# Nanobody mutations against an AraC family regulator

An aspartate sits on one of this target's helices, a negative charge flanked by arginines and close to a greasy leucine. The target is an AraC family transcriptional regulator from Desulfovibrionaceae, possibly only part of the full protein, and the binder is a nanobody.

Target sequence: MADRSTEYREIPGLKGVGVVRHAGPPPTTARHAHRSVCVGAVLSGVRAIETPDGRREASAGQVLVIPSGLAHACPDAGESDSVTVSLAPACFETAGLAPCLAPDAPCVIDDPARFGDVLRLADLARGAASHLERQAALLAVMEPLCREGDRSDVDPAEPERIALVRRHLDAACAEDVRLEDLAGLAGCSPCRLNRLFARTVGMPPHEYQVLRRVGLAKACIRGGMGLAESAAEAGFSDQSHMTRCFRKVMGMTPGVFAAGVSAAKKG

Starting nanobody: QVQLVETGGGLVQPGGSLRLSCTASGFTLNLSVFTWYRQAPGKQRELVAVILSGFLIYNYTDSVRGRFTISRDNTKNMVYLQMNSLKPEDTAVYYCNVGSRDSWGQGTQVTVSS

Structure prediction before any mutation:
């Protein structure tokens, strides 16, 4: 990175998702439009846009949403630090979502959850994570931008299909499972699968996978496997990824757990 | 469900220092994002500082830049806010958050007055 003002990255495995981190004064741009939906979390200063209908501003802690196809200019509003995710229209379609943003109406969201969701998704451009974790973060950013137009249909076979998904995760937790594959087993869209699984099982699929992977890592460590090998065997991207997830589930690091297992075997 | 406990607030004279701590607990913790907010009487809650784990983004609002430092201890699921050169306008209840609408602690009161 040769310039501190702008960094662009894509998120591994999330086609159509771009992340721009910008610090300092953005260049003033002439009016333009883009096909992606842009969702910008402002870290400091003010991010402003001008449209034919007026000016909108987002300040630190807020989220600025620019709909697909909206003509806008980026005026000089001084220095700011922001993280923007750009979402290709296909991202929504693949998830089974329909954006509900009015085409001429950018919006400013003042909600710590939406702010955090954008940052969590952007952090995955460099962070170690499973594909399900990345997809869950993407859904968290997209869902609030979409109409709740899905009817609340009760499918009588729904518990049986979720049980199939759960069984698949139990068997394949170490694999880099995709939400589309689980949705296919459930016969519904990825977004609906994520919601239904959470309702039925009590947690979303990515969290359930973490539980299963930690269980497998525990078994590997008890069997005498080293921590790096246990992480790989359990399907974690690396030992650091395992440590974060293991601590979340167990309340201790894999190293502390391993030390306790080793001490018991000597006794 | 996440539980957040803020500590370290108190009464301090202008120019003084305080160190706030936030402990996060809960099975479903997403610890990739920690934020500090503050809310002065009659004002809206405002962002103070952000720290991430992977993208290495940590930032401060303009009013506290250079005076406050956010840091985290991943081994203890703790986040700190070191506040130096405190001013009366820093008087507020300080909250930490993990990017959650529903999970706020009681906060910790910081009062800067002579």
């Amino acid at each position: 990175m040769a310039d501190r003002s702008t960094e662009y990255r894509e998120i591994p495995g999330l086609k159509g998702v771009g992340v721009v981190r910008h610090a300092g004064p953005p260049p003033t741009t002439a009016r333009h439009a883009h096909r992606s939906v842009c969702v910008g979390a402002v870290l400091s200063g003010v991010r402003a846009i001008e449209t034919p209908d007026g000016r909108r501003e987002a300040s630190a802690g807020q989220v600025l949403v620019i709909p697909s196809g909206l003509a806008h200019a980026c005026p000089d509003a001084g220095e700011s630090d922001s993280v923007t995710v750009s979402l290709a229209p296909a991202c929504f379609e693949t998830a089974g979502l329909a954006p509900c943003l009015a085409p001429d109406a950018p919006c400013v969201i003042d909600d710590p959850a939406r702010f955090g969701d954008v940052l969590r998704l952007a952090d995955l451009a460099r962070g170690a994570a499973s594909h399900l974790e990345r997809q869950a973060a993407l859904l968290a950013v997209m869902e609030p931008l979409c109409r709740e137009g899905d009817r609340s249909d009760v499918d009588p076979a729904e518990p049986e299909r979720i049980a199939l998904v759960r069984r698949h995760l139990d068997a394949a937790c170490a694999e880099d499972v995709r939400l589309e594959d689980l949705a296919g087993l459930a016969g519904c869209s990825p977004c609906r699968l994520n919601r239904l699984f959470a309702r039925t099982v009590g947690m979303p699929p990515h969290e359930y996978q973490v539980l299963r992977r930690v269980g497998l890592a525990k078994a590997c460590i008890r069997g005498g496997m080293g921590l790096a090998e246990s992480a790989a065997e359990a399907g974690f991207s690396d030992q650091s990824h395992m440590t974060r997830c293991f601590r979340k589930v167990m309340g201790m690091t894999p190293g502390v757990f391993a030390a306790g297992v080793s001490a018991a075997k000597k006794g | 469900q996440v539980q957040l406990v803020e500590t370290g607030g108190g009464l301090v004279q202008p120019g003084g220092s305080l160190r706030l701590s936030c402990t996060a607990s809960g099975f479903t913790l997403n610890l990739s994002v920690f934020t500090w907010y503050r809310q002065a009487p009659g004002k809206q809650r405002e962002l103070v500082a952000v720290i991430l784990s992977g993208f290495l983004i940590y930032n401060y609002t303009d009013s506290v830049r250079g005076r406050f430092t956010i840091s985290r201890d991943n081994t203890k699921n703790m986040v700190y806010l070191q506040m130096n050169s405190l001013k009366p306008e820093d008087t507020a209840v300080y909250y930490c958050n993990v990017g959650s609408r529903d999970s706020w602690g009681q906060g910790t009161q910081v009062t800067v007055s002579s």

Nothing here is measured: all structures and effects on binding are computed. Numbering runs sequentially along each chain, not by an antibody scheme. Mutations are always in the binder, and each round builds on, and is compared with, the best design so far.

## Round 1: V33H/V50A/R101Y

Problem: Would V33H/V50A/R101Y, spanning all three CDRs, hurt the binder's predicted grip?

Solution: Yes, severely. V33 originally rests against target L119 and R120, V50 grazes target L43 and L119, and R101 forms a salt bridge with target D111. The variant cannot be placed reliably. Reduced hydrophobic contact and the missing charge are both plausible causes.

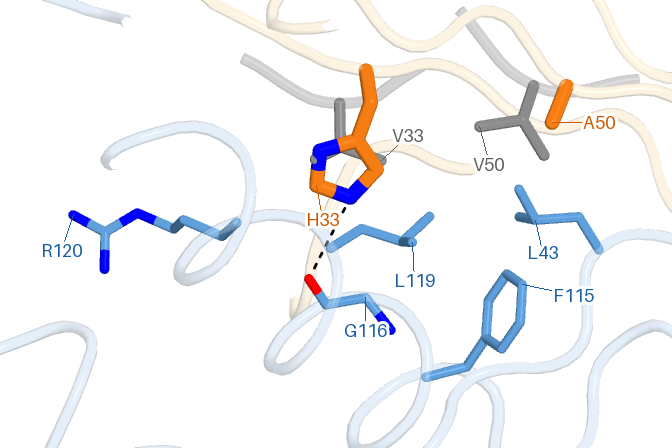
V33H and V50A near target L43, F115, L119 and R120, with old side chains gray, new ones orange and target residues blue. Throughout, dashed lines are the polar contacts of just the one model drawn; the text goes by what most predictions agree on, which may be fewer bonds.

## Round 2: N97A

Problem: Should N97A, in CDR3, be considered a predicted downgrade?

Solution: Yes, a large one. N97 only brushes target P112, yet with alanine the binding position becomes uncertain. So light a contact does not explain this; the asparagine may support the shape of CDR3.

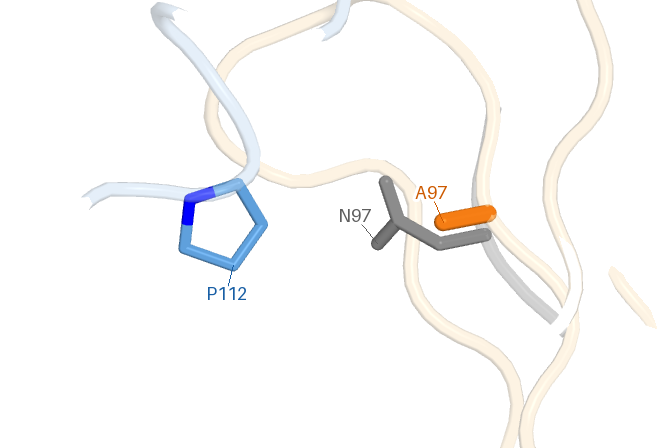
N97A beside target P112.

## Round 3: L29Q/N30W/N97V

Problem: How does L29Q/N30W/N97V, in CDR1 and CDR3, affect the modelled bound state?

Solution: It is greatly destabilised. Beforehand, N30 lies against target R120, while L29 and N97 skim target K248 and P112 respectively. Afterwards, no dependable arrangement emerges. Losing N97 again is suspicious, but the bulky tryptophan or polar glutamine could also contribute.

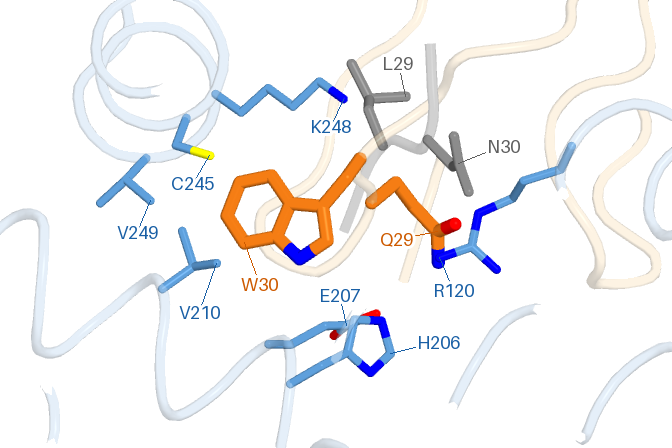
N30W and L29Q near target R120, V210, K248 and V249.

## Round 4: L29I/I57Y/V98I

Problem: Weaker or stronger in prediction: the binder with L29I/I57Y/V98I, one mutation per CDR?

Solution: Weaker. Position 29 still grazes target K248, and position 98 keeps its backbone hydrogen bond to target R120. The visible difference is at 57, where isoleucine leans on target R21 and tyrosine hardly reaches it. The ring may fit poorly, though it is not tested alone.

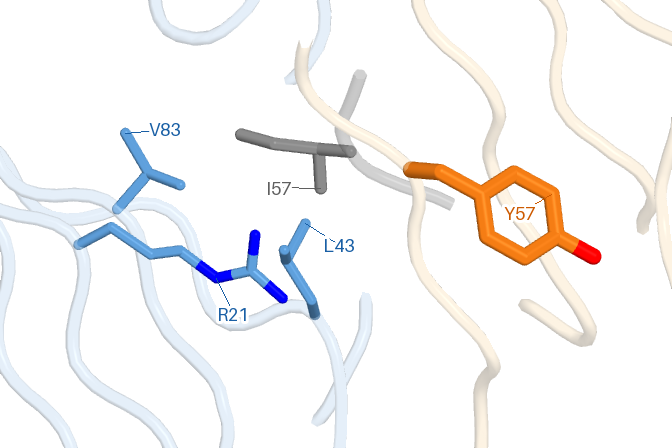
I57Y beside target R21, L43 and V83.

## Round 5: N30Y/I57M/R101K

Problem: Would N30Y/I57M/R101K, again across all three CDRs, be expected to loosen the grip?

Solution: Yes, markedly. Position 30 trades target R120 for E133, and M57 loses steady contact with the target. K101 retains a positive charge but only brushes target D111, without the salt bridge. Binder L52 also slips off target D123. These losses probably add up.

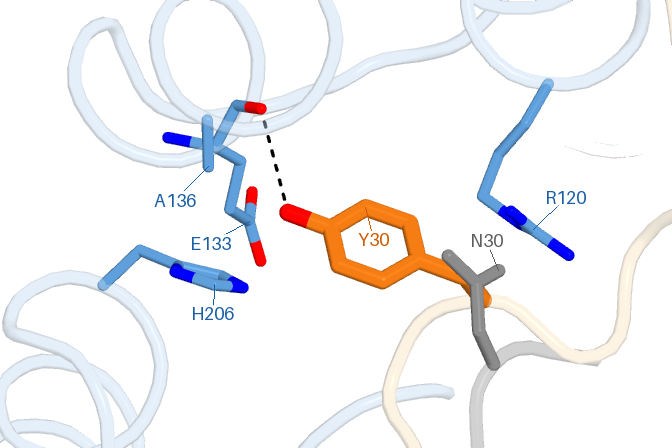
N30Y with target R120, E133, A136 and H206.

## Round 6: S53I

Problem: Does S53I, in CDR2, count as a predicted downgrade?

Solution: Yes. Serine hydrogen-bonds to target D123, whereas isoleucine has no hydroxyl and merely grazes it. Binder F55 gains contact with target V19 and A122, but in this design that apparently fails to repay the lost bond.

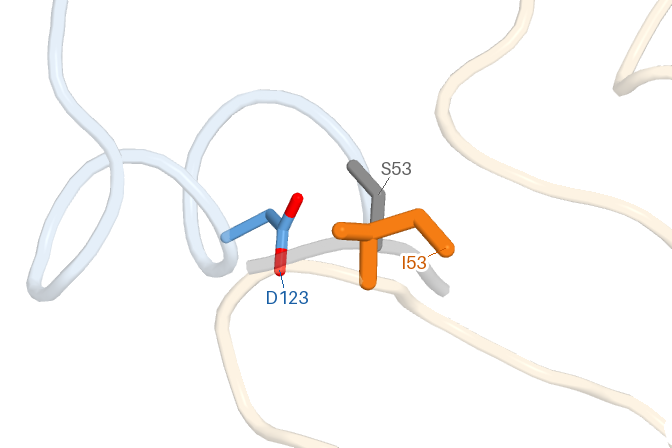
S53I beside target D123.

## Round 7: G99A

Problem: How would you characterise the computed impact of G99A, in CDR3, on the bound state?

Solution: The bound state is destabilised. The backbone of G99 hydrogen-bonds to target R120. Alanine loses that bond and makes only faint contact with target P112, A113, G116 and R120. Even a methyl group may disturb the loop's close approach.

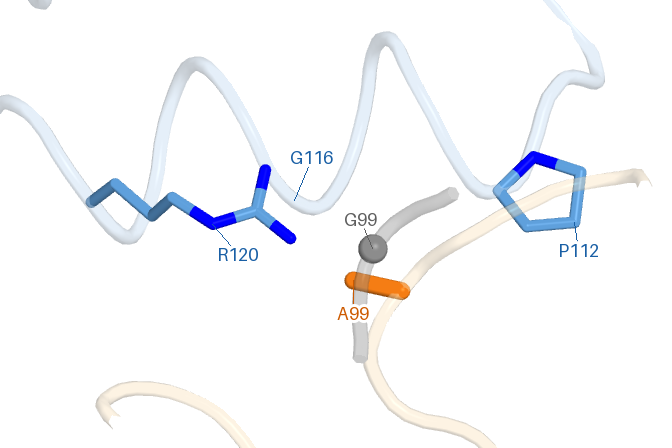
G99A near target P112, G116 and R120.

## Round 8: G99N

Problem: Is the binder with G99N, at the same CDR3 position, predicted to be weaker or stronger?

Solution: Weaker. Asparagine settles against target G116, but the backbone bond to R120 disappears again. Since a polar and a nonpolar replacement both lose it, glycine's small size or backbone freedom is probably what matters.

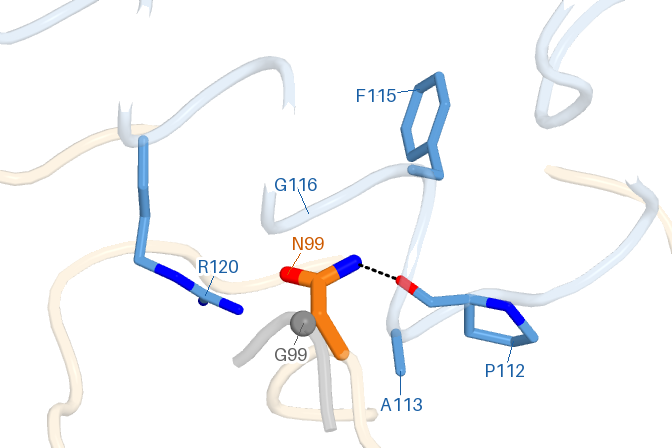
G99N near target P112, F115, G116 and R120.

## Round 9: S32V/V50F/G54A

Problem: Would S32V/V50F/G54A, in CDR1 and CDR2, harm predicted binding?

Solution: Yes, greatly. S32 originally skims target R120 and D123, V50 skims target L43 and L119, and the G54 backbone hydrogen-bonds to target D123. The variant has no trustworthy placement. Every mutation adds bulk, so crowding is plausible, but none can be singled out.

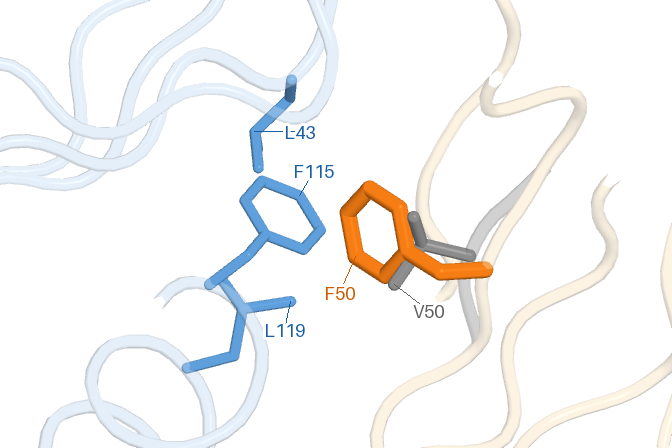
V50F facing target L43, F115 and L119.

## Round 10: N30D/L31P/F55L

Problem: Is N30D/L31P/F55L, in CDR1 and CDR2, a predicted downgrade from the best design so far?

Solution: No, an upgrade, and all three mutations carry forward. Position 30 moves from target R120 to K248, whose positive charge suits aspartate. L55 gives up phenylalanine's contact with target E7 but keeps those with D123 and R126, including the backbone bond to D123. Position 31 has no steady contact before or after, though proline may stiffen CDR1. The credit cannot be divided.

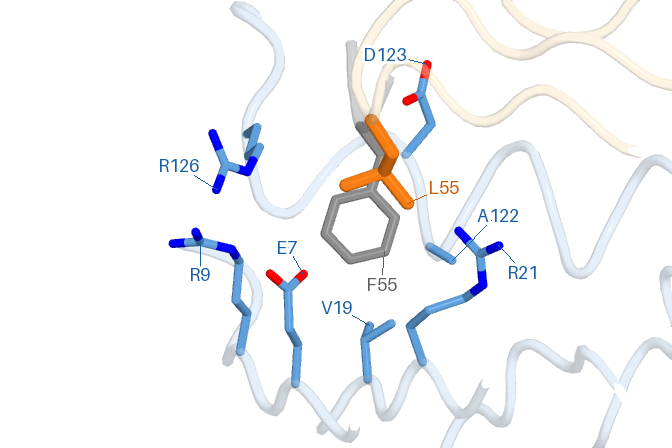
F55L near target E7, A122, D123 and R126.

## Round 11: F27S/L52H/V98T

Problem: What does F27S/L52H/V98T, one mutation per CDR, do to the modelled bound state?

Solution: It destabilises it considerably. S27 loses phenylalanine's light touch on target K248. H52 stays against target L119 and adds D123, while T98 preserves the backbone bond to target R120. Elsewhere, binder D30 leaves target K248, V33 leaves target R120, and R101 loses its salt bridge. Making three hydrophobic positions polar may unsettle the loops.

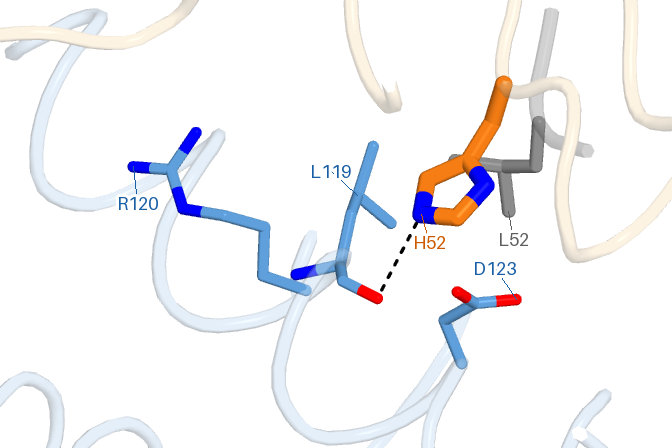
L52H beside target L119, R120 and D123.

## Round 12: S53I

Problem: Weaker or stronger in prediction: S53I in CDR2, now on the N30D/L31P/F55L design?

Solution: Stronger, and it is kept. Here serine only grazes target D123, as does isoleucine, so no hydrogen bond is sacrificed at 53. Binder S32 gains a hydrogen bond to target D123, L47 meets target L43, and L55 meets target A122, although R101 loses its salt bridge. The reversal from round 6 suggests that serine is worth keeping only while it makes its bond.

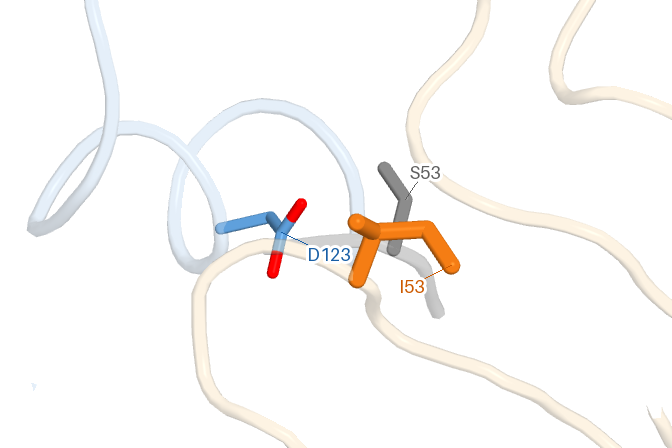
S53I next to target D123.

## Round 13: D30F/L52F/N59L

Problem: Would D30F/L52F/N59L, in CDR1 and CDR2, weaken the computed grip?

Solution: Yes, drastically. In the best design so far, D30 forms salt bridges with target R244 and K248, L52 nestles against target L119 and D123, and N59 hydrogen-bonds to target S44 and D81. The variant's position is unresolved. Its hydrophobic side chains cannot make those polar bonds, and a ring may crowd position 52.

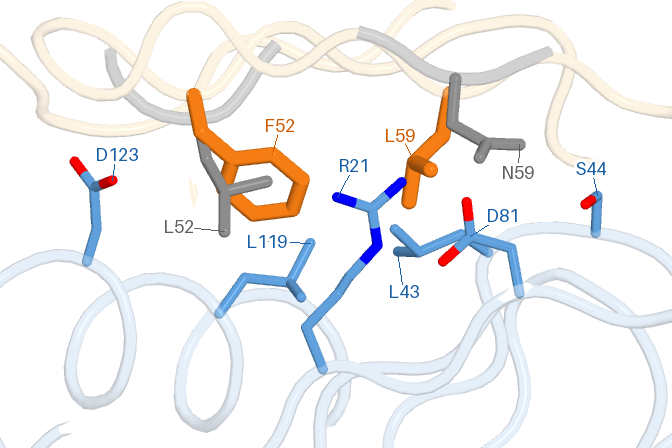
N59L and L52F, overlaid on the earlier design's pose, near target S44, D81, L119 and D123.

## Round 14: L29S/D30S/L56G

Problem: Should L29S/D30S/L56G, in CDR1 and CDR2, be judged a predicted downgrade?

Solution: No, an upgrade, and all three are retained. L29 lies against target E133 and V210, whereas S29 just brushes E133 and K248. S30 gives up the salt bridges and only skims target R244, and binder T28 leaves target E207. Position 56 has no steady contact either way. The contacts do not explain the gain; smaller residues might relieve loop strain. The salt bridges are evidently dispensable in this combination.

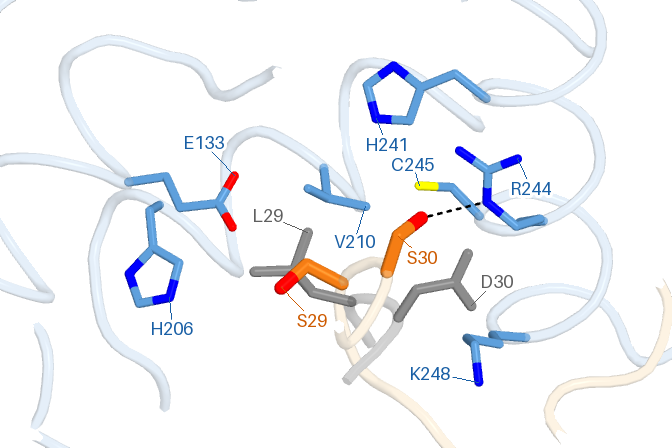
L29S and D30S near target E133, V210, R244 and K248.

## Round 15: L55I/I57L/S100D

Problem: How does the computed bound state respond to L55I/I57L/S100D, in CDR2 and CDR3?

Solution: It is destabilised. I55 loses target A122 but adds a backbone bond to target R21. L57 keeps target R21 and adds L43, and binder I53 gains a backbone bond to target D123. D100, like serine, only grazes target R120, forming no salt bridge. These mostly added contacts leave the decline unexplained.

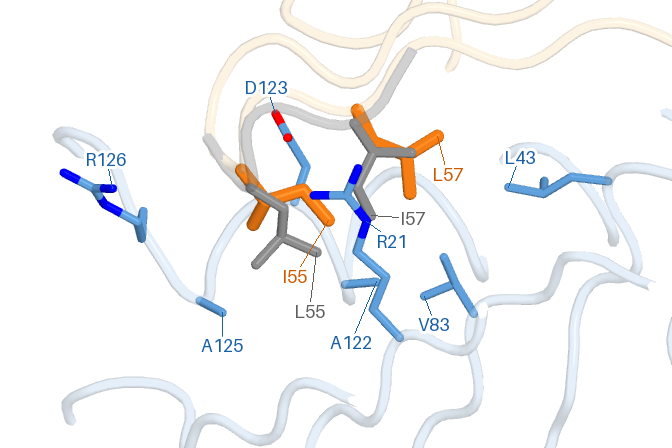
L55I and I57L near target R21, L43, A122, D123 and R126.

## Round 16: L52Q

Problem: Is the binder with L52Q, in CDR2, expected to be weaker or stronger?

Solution: Much weaker. Leucine rests on target L119 and D123. Glutamine stays against L119 and hydrogen-bonds to its backbone, but loses D123, as does binder V33. Gains elsewhere do not compensate: I57 meets target L43, V98 bonds to target R120, and R101 recovers its salt bridge to target D111. A polar amide probably suits this snug spot less well than leucine.

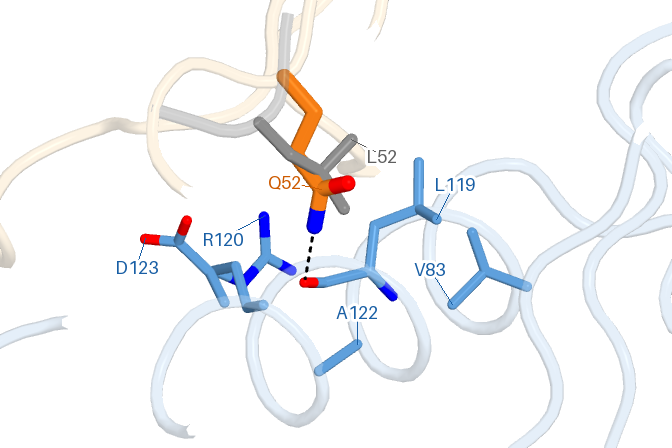
L52Q near target L119, R120, A122 and D123.

## What the predictions favor

The best design overall comes from round 14 and differs from the start by L29S/N30S/L31P/S53I/F55L/L56G. Its predicted binding is far better than the start's, and its interface is modelled with confidence.

Final nanobody: QVQLVETGGGLVQPGGSLRLSCTASGFTSSPSVFTWYRQAPGKQRELVAVILIGLGIYNYTDSVRGRFTISRDNTKNMVYLQMNSLKPEDTAVYYCNVGSRDSWGQGTQVTVSS

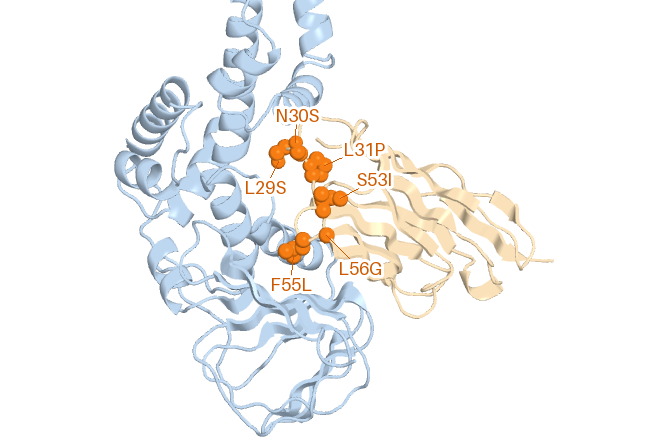
The final complex, with the target pale blue, the binder pale orange and side chains that differ from the start as orange spheres.

The predictions favor surrounding target D123 with hydrogen bonds from binder S32 and the backbones of G54 and L55. Beside these, aliphatic V33 and L52 cover target L119, and L55 lies along target A122 and R126. Isoleucine is preferred at 53 once serine no longer bonds there. In CDR3, glycine at 99 preserves the backbone bond to target R120, and asparagine is favored at 97 despite its slight contact.

On the target's strands, I57 leans on R21, while N59 supplies polar bonds to S44 and D81, with binder R65 also bonding to S44. The framework adds hydrophobic contact, with L47 against target L43 and F115, and Y37 and W104 against target P112. Small residues at binder positions 29, 30 and 56 are favored as a group.

The predictions argue against side chains at 99, alanine at 97 and glutamine at 52. Rings at 52 and replacements for I57 also fare badly, though only in combination with other mutations. An extra salt bridge or hydrogen bond is not enough to improve predicted binding, and seems a poor trade if it disturbs the fit around target L119 and D123.